The target was a glutathione transferase from Tetracentron sinense, a member of an enzyme family known for attaching glutathione to reactive compounds.

Target sequence: MPVLIHADKPICESLIIVQYIDAVWTNGPTLLPSDPYDRAIALFWAAYIDDKWFPSVIGIARGQLEGKAKEAVIEQISAGLVLLEEAFEKCSKGKGFFSGEKIGYLDIVLGSFLGWISMTEKMIGTKLIDEAKTPCLVGWAERFCADNAVKEVMPEIEKLEEFAKLLQAMYRARPKPKL

The site comprised an exposed strand (V3 to H6), a largely hydrophobic groove between helices (including V18, I21, I108 and S112), and a stretch running from E152 to L167. The binder, a 66-residue miniprotein, began with its third strand paired to the target's strand and its second helix in the groove.

Starting binder: MKVVKVRKEGGVYKIILSDGVVIIFKPPFDDDDDSEREFSSASEALRYLKNKIDPPQFFLLLYIFL

Predicted starting complex, target first:
Amino acid sequence: MPVLIHADKPICESLIIVQYIDAVWTNGPTLLPSDPYDRAIALFWAAYIDDKWFPSVIGIARGQLEGKAKEAVIEQISAGLVLLEEAFEKCSKGKGFFSGEKIGYLDIVLGSFLGWISMTEKMIGTKLIDEAKTPCLVGWAERFCADNAVKEVMPEIEKLEEFAKLLQAMYRARPKPKL
Amino acid sequence: MKVVKVRKEGGVYKIILSDGVVIIFKPPFDDDDDSEREFSSASEALRYLKNKIDPPQFFLLLYIFL
């Protein structure tokens, strides 16, 4: 659970911290949309990714799902990416990123998980972001990862695989949760 | 904001910035010894931290430093 301390005052919760930073440091890049509707849409999709979509991805990476349950979760992940493909088409407004011409908030939210998505694809032996179902996201992911500010700081897939193995070992030591 | 140092102590990482802002996150595994490291840039600090944290916490660091 991240905490930001500013002037001895704690701010909790990732989305709250983001909004606090956006409000306080107005001289930096404007990563959240200024238009109220565009801002609401970006916040909606960020909440979807964080609360609904990515937990399914981590659920696969933990290695506890098998058979029909695993297949159902994979289908859930893929269906969510199709929704995000449609969101990209609307939000990008013909440009290269969710936020338009430059990397913005929603790009960072989804883009920060690209290493986990790639690792998950390797584990399950199939593409989740692929040319047939999500062609715009394929191009977007390439542009995001190639960005000069991003390319040197994204987690390496091999290190994410090591982290996933530790996570799997931790969850094998616990009673399995019901789905 | 400019990264001054990253301190590992008490089971958490503290990122100390030049303007007195501190960001605290808890790693999923407390495997590392206590330490303190200085970095010349945000990019170097992120490269160090990218293998220490899970995606929800890393997204926030990426947001702050991009």

All structures and effects on binding described here were computed rather than measured. Each round applied swaps to the reference, the best design so far. Swapped positions belong to the binder, and the residues they contact belong to the target.

In round 1, the predicted outcome of D54→N, F59→Y and Y63→F was essentially no change. Y59 added a hydrogen bond to the target's D50, while F63 kept V18 but lost I21 and I108. N54 still only grazed F163. Gains and losses may have cancelled, and the starting design remained the reference.

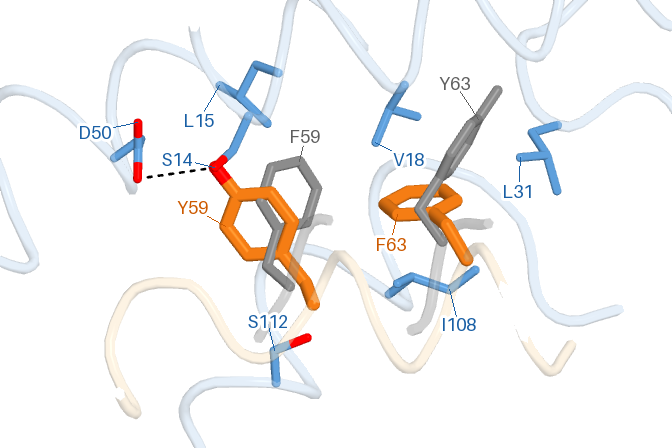
F59→Y and Y63→F near target S14, V18, D50 and I108, with old side chains gray, new ones orange and target residues blue. In every panel, a dashed line is a polar contact in that particular model; the discussion ignores those that don't recur across predictions.

Round 2 tried V22→I and L60→P, and the binding outlook was likely neutral. I22 kept the strand pairing with the target's I5, which depends on backbone atoms. Proline usually strains a helix, but here the pose shifted and position 60 traded P2 and I17 for I108 and S112. Neither swap was kept.

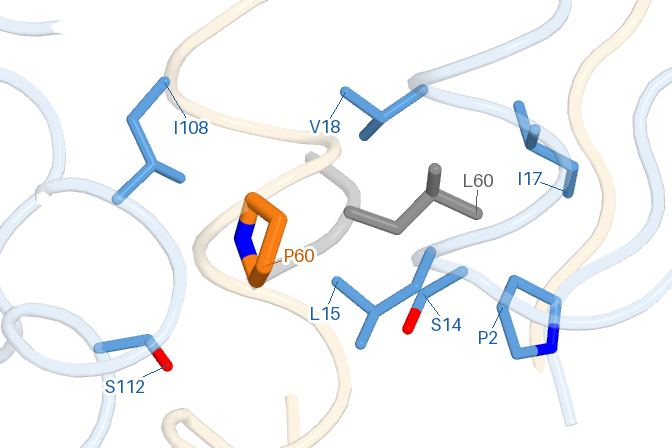
L60→P with target P2, I17, I108 and S112.

Put simply, round 3's M1→D, N51→Q and F59→L were predicted to loosen binding. The old residues had touched the target's W25, K159 and groove, respectively. The variant could not be placed reliably, so contacts offered no explanation.

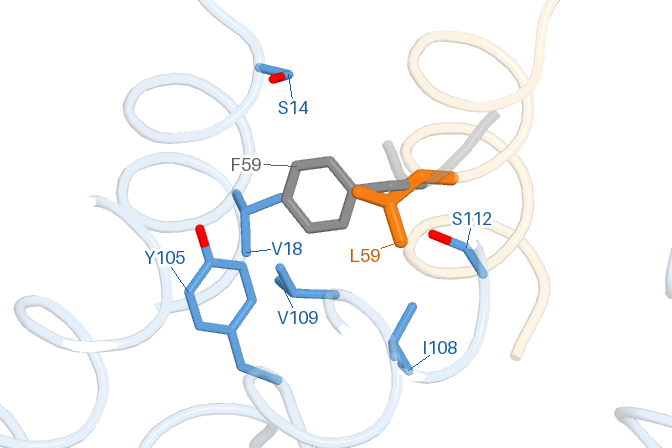
F59→L with target S14, Y105, I108 and V109.

For M1→Y, V21→M and I23→K in round 4, the predicted outcome was a large loss. Again the placement was uncertain. The binder's V21 had rested against the target's L4, H6 and W25, and a longer side chain there, with a charge nearby, may have disturbed the strand pairing.

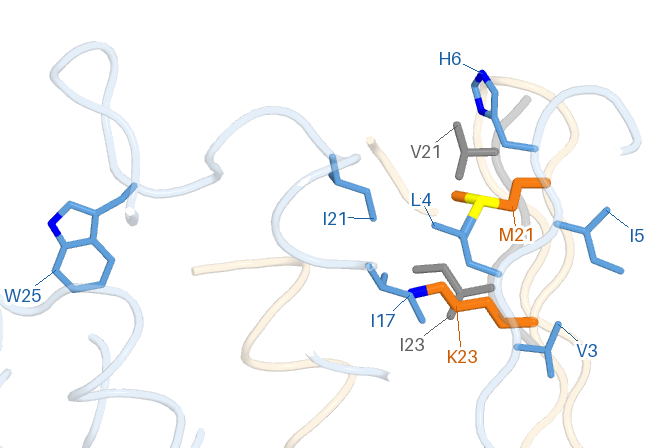
V21→M and I23→K with target L4, I5, H6 and W25.

Round 5 brought M1→V and L46→A, with a likely negative outlook. V1 hardly reached the target's W25, while A46 still touched V153. Both shorter side chains presumably buried less hydrophobic surface.

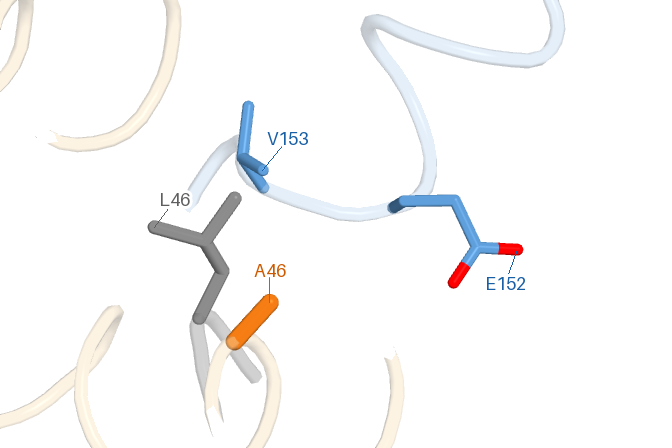
L46→A with target E152 and V153.

In round 6, L46→V, K50→R and Q57→Y were predicted to make the binder hold more tightly. V46 stayed against the target's V153. R50 gave up lysine's salt bridge to E156 but hydrogen-bonded to the backbone of both V153 and M154, as arginine's several donors allow. Y57 lay against the target's M1 and P2, which glutamine had only brushed. The three together formed the new reference.

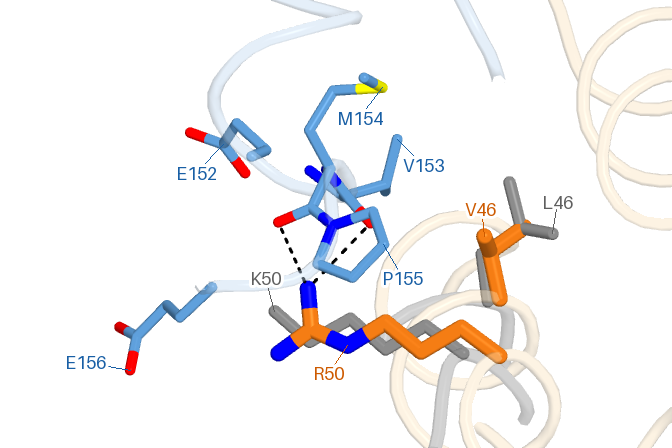
K50→R and L46→V with target V153, M154, P155 and E156.

The computed outcome of R47→N and Y57→L in round 7 was a loss. R47 had bonded to the backbone of the target's E152 and touched V153, whereas the shorter asparagine held no lasting contact. L57 kept P2 but lost the target's M1. Reduced reach was a plausible cost at both positions.

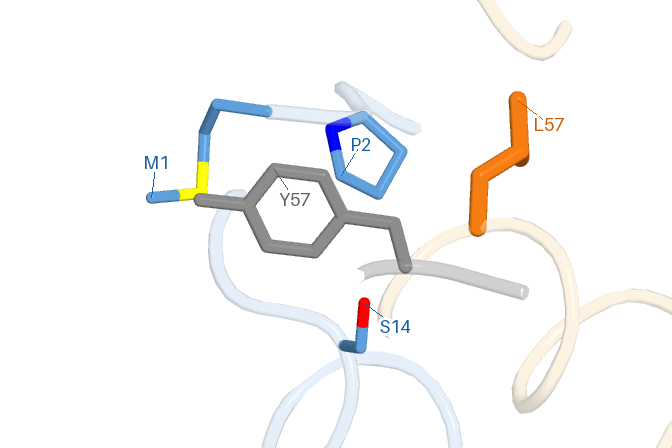
Y57→L with target M1, P2 and S14.

For V22→I, I23→L and F65→N in round 8, the outlook was likely negative. The strand pairing survived, L23 reached the target's I17 as well as L4, and N65 gained a hydrogen bond to the backbone of A149. Elsewhere, the binder's I64 left I21 and its Y63 left Y105. The contacts did not clearly explain the result.

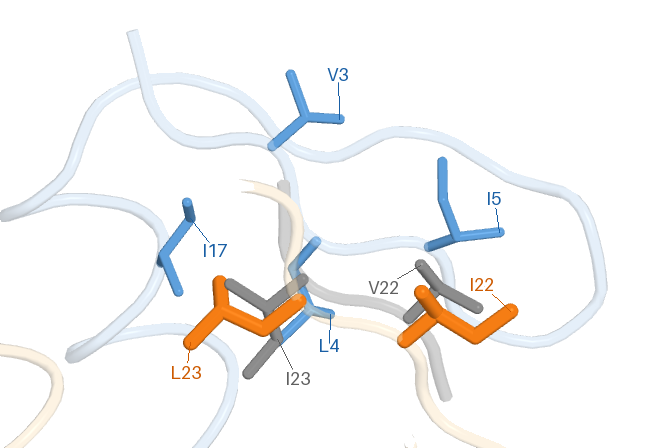
I23→L and V22→I with target V3, L4, I5 and I17.

Round 9's S43→I and Y63→L were predicted to weaken the hold greatly. L63 retained the target's V18 and I21 but lost L31, Y105 and I108. I43 pressed against E152, and the binder's R47 and R50 lost their earlier backbone hydrogen bonds, though R50 found new partners. Either disturbance could have been responsible.

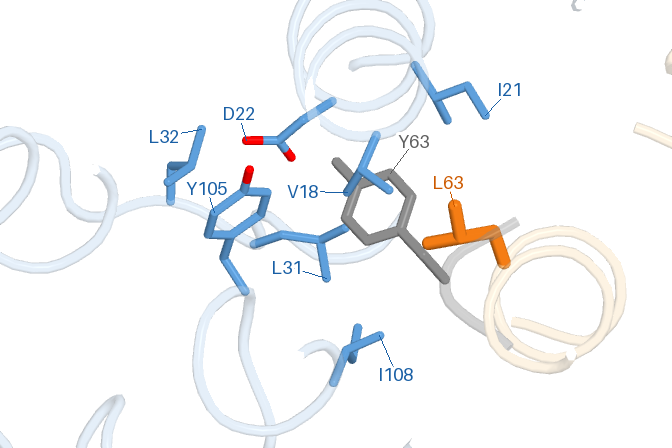
Y63→L with target V18, I21, L31, Y105 and I108.

In round 10, the predicted outcome of V22→H, F58→R and L66→F was a loss. H22 preserved the strand pairing. R58 abandoned the target's S112 and P155 to bond with S14 and D50, F66 moved from I108 and A149 to L31, and the pose shifted. The new salt bridge apparently did not compensate for the rearrangement.

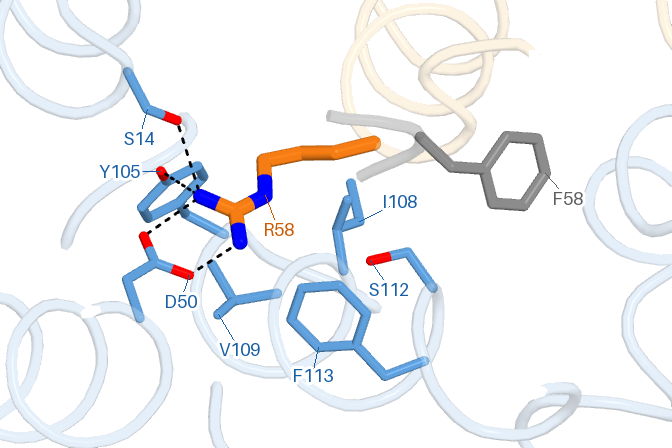
F58→R with target S14, D50, V109 and S112.

Round 11 paired I23→L with R47→K, and the outlook was likely positive. L23 still touched the target's L4, K47 lay along E152 without arginine's hydrogen bond, and the binder's F59 gained L15. These small differences hardly explained the gain, but they suggested that leucine alone had not caused round 8's loss. This became the reference.

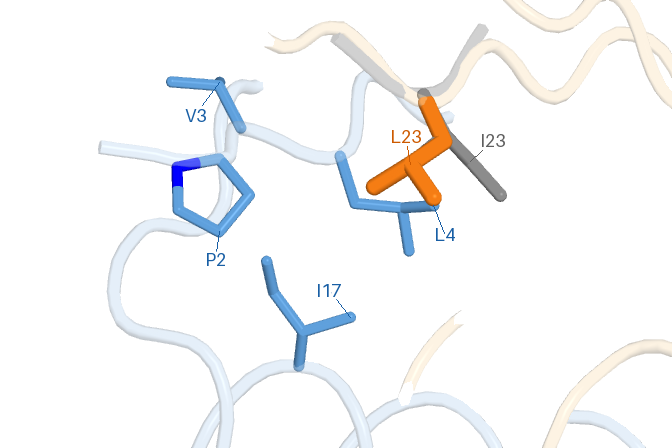
I23→L with target P2, V3, L4 and I17.

F59→K and Y63→V, in round 12, were expected to tighten binding. Lysine is a hydrocarbon chain with a charged tip, and K59 used both parts, lying along the target's L15, V18 and V109 while forming a salt bridge with D50. V63 kept all of tyrosine's partners except Y105, including the L31 and I108 that leucine had lost. Fit therefore seemed to matter more than size. Both swaps were carried forward.

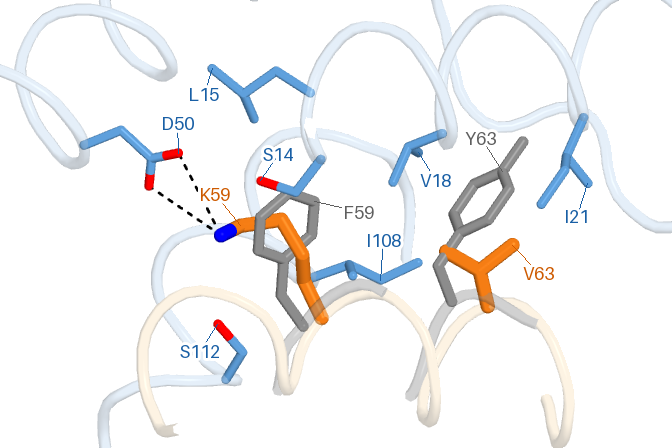
F59→K and Y63→V with target L15, V18, I21, D50 and I108.

For P28→W, F58→H and L61→W in round 13, the computed outcome was a large loss. The tryptophans added contact, W28 with the target's L167 and W61 with V153. H58, however, kept only P155, losing S112, V153 and M154, and the binder's R50 lost its salt bridge. The added bulk may have unseated the helix.

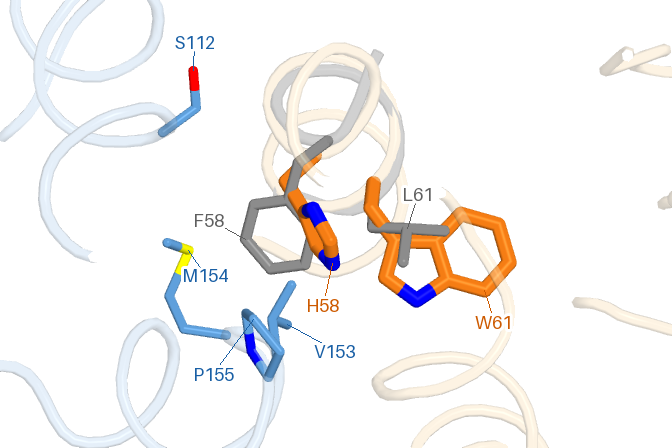
F58→H and L61→W with target S112, V153, M154 and P155.

Round 14 introduced G20→M and P55→M, with a strongly negative predicted outlook. M20 paired with the backbone of the target's A7, and M55 spread over F113, G115, W116 and L160 while leaving F163. Meanwhile, the binder's M1 and D19 lost W25. Glycine and proline often set the shape of loops, so replacing them may have cost more than the new contacts returned.

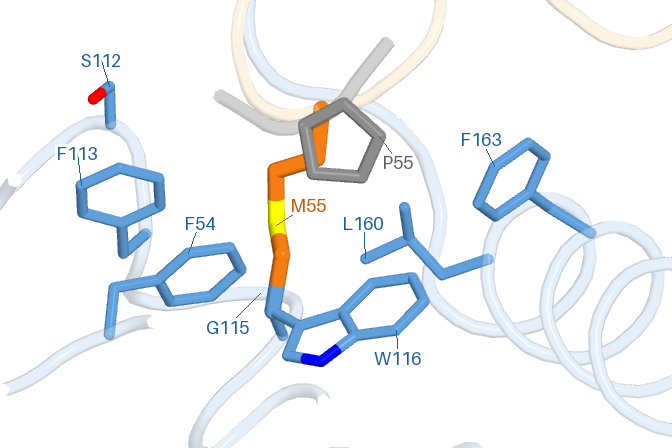
P55→M with target F113, W116, L160 and F163.

In round 15, F29→V, K59→E and L62→F were predicted to make the binder much less sticky. V29 kept only L166 of the target's F163, L166, L167 and M170 patch. Neither E59 nor F62 held a stable contact. Glutamate was plausibly repelled by D50, and phenylalanine may have been too large for the space by I108 and S112.

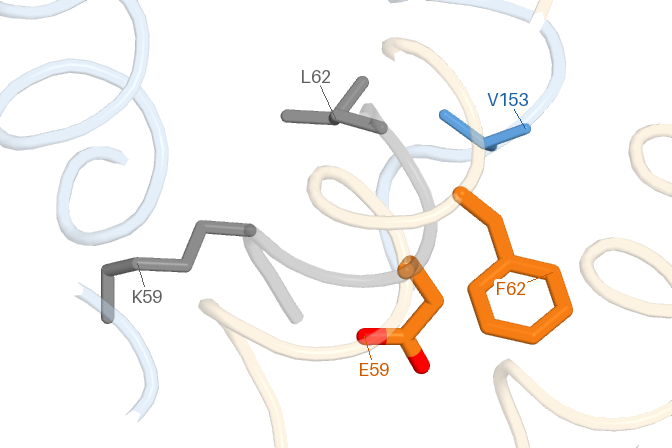
K59→E and L62→F with target V153, the old binder overlaid on the new pose.

The predicted outcome of round 16's L23→R, F29→Y and L66→M was a large loss. Y29 kept phenylalanine's partners, and M66 exchanged the target's I108 and A149 for I103. R23 bonded to the backbone of V3 but left L4, and the binder's V21 lost L4, H6 and W25. As in round 4, a charge at position 23 may have upset the strand.

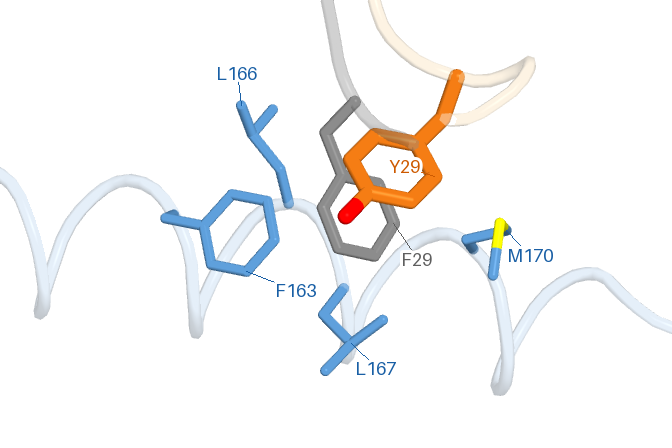
F29→Y with target F163, L166, L167 and M170, the old binder overlaid on the new pose.

For P56→F, F58→T and L62→I in round 17, the outlook was likely positive. Proline had touched only the target's F54, whereas F56 also reached I58, W116, F163 and L167, a hydrophobic cluster well suited to a ring. T58 retained just S112, and I62 added F144 to leucine's partners. The binder's K59 lost its salt bridge, so that bond appeared dispensable. This design became the reference.

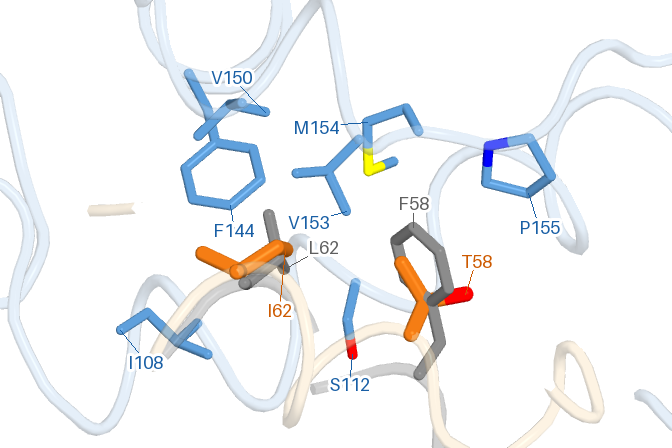
L62→I and F58→T with target I108, S112, F144 and V153.

Round 18's I24→A and F65→E were predicted to loosen binding greatly. A24 kept its backbone bond to the target's V3 but no longer covered I5. E65 placed a charge against the nonpolar A149 and V153, and the binder's M1 and D19 lost W25. Weaker hydrophobic burial was a plausible cause.

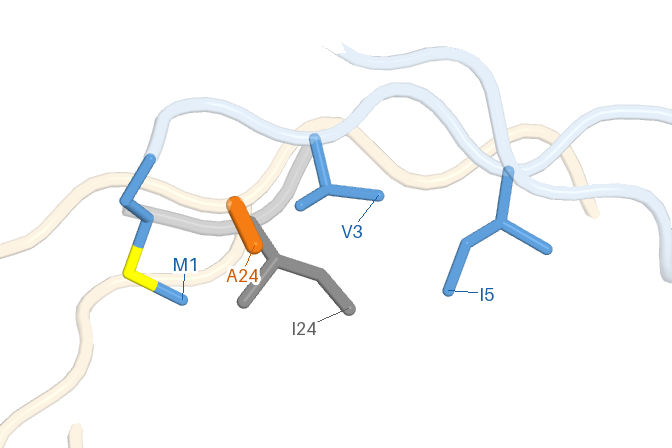
I24→A with target M1, V3 and I5.

The round 17 design was the best overall, with a confidently modelled interface and far better predicted binding than the start. It carried I23→L, L46→V, R47→K, K50→R, P56→F, Q57→Y, F58→T, F59→K, L62→I and Y63→V.

Final binder: MKVVKVRKEGGVYKIILSDGVVLIFKPPFDDDDDSEREFSSASEAVKYLRNKIDPFYTKLLIVIFL

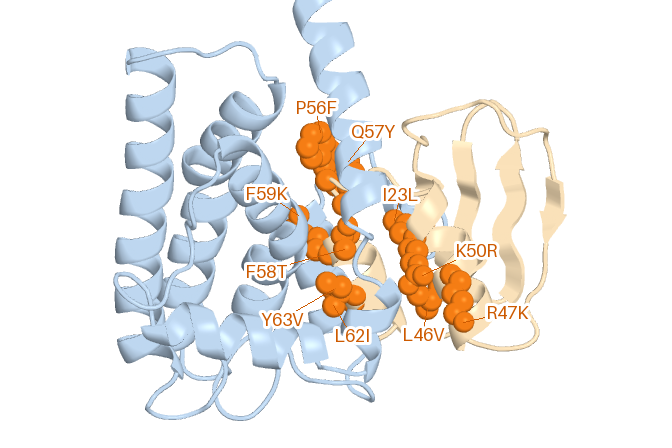
The final complex, with the target pale blue, the binder pale orange and side chains that differ from the start as orange spheres.

Because swaps came in groups, the preferences at single positions remained inferences. Along the target's strand, the predictions favored backbone pairing through binder positions 22 and 24, supported by hydrophobic V21, L23 and I24, with M1 against the target's W25. In the groove they favored compact, branched side chains at 58, 62 and 63, a lysine at 59, and a tyrosine at 57 beside the target's P2. They also favored phenylalanines at 29 and 56 around the target's F163, with V46 and R50 covering E152 to E156.

The predictions disfavored combinations that put positive charge at binder position 23, negative charge at 59 or 65, or extra bulk at 61 or 62, and those that replaced M1, G20 or P55 or trimmed I24 or F29. An added hydrogen bond or salt bridge was no guarantee of better predicted binding.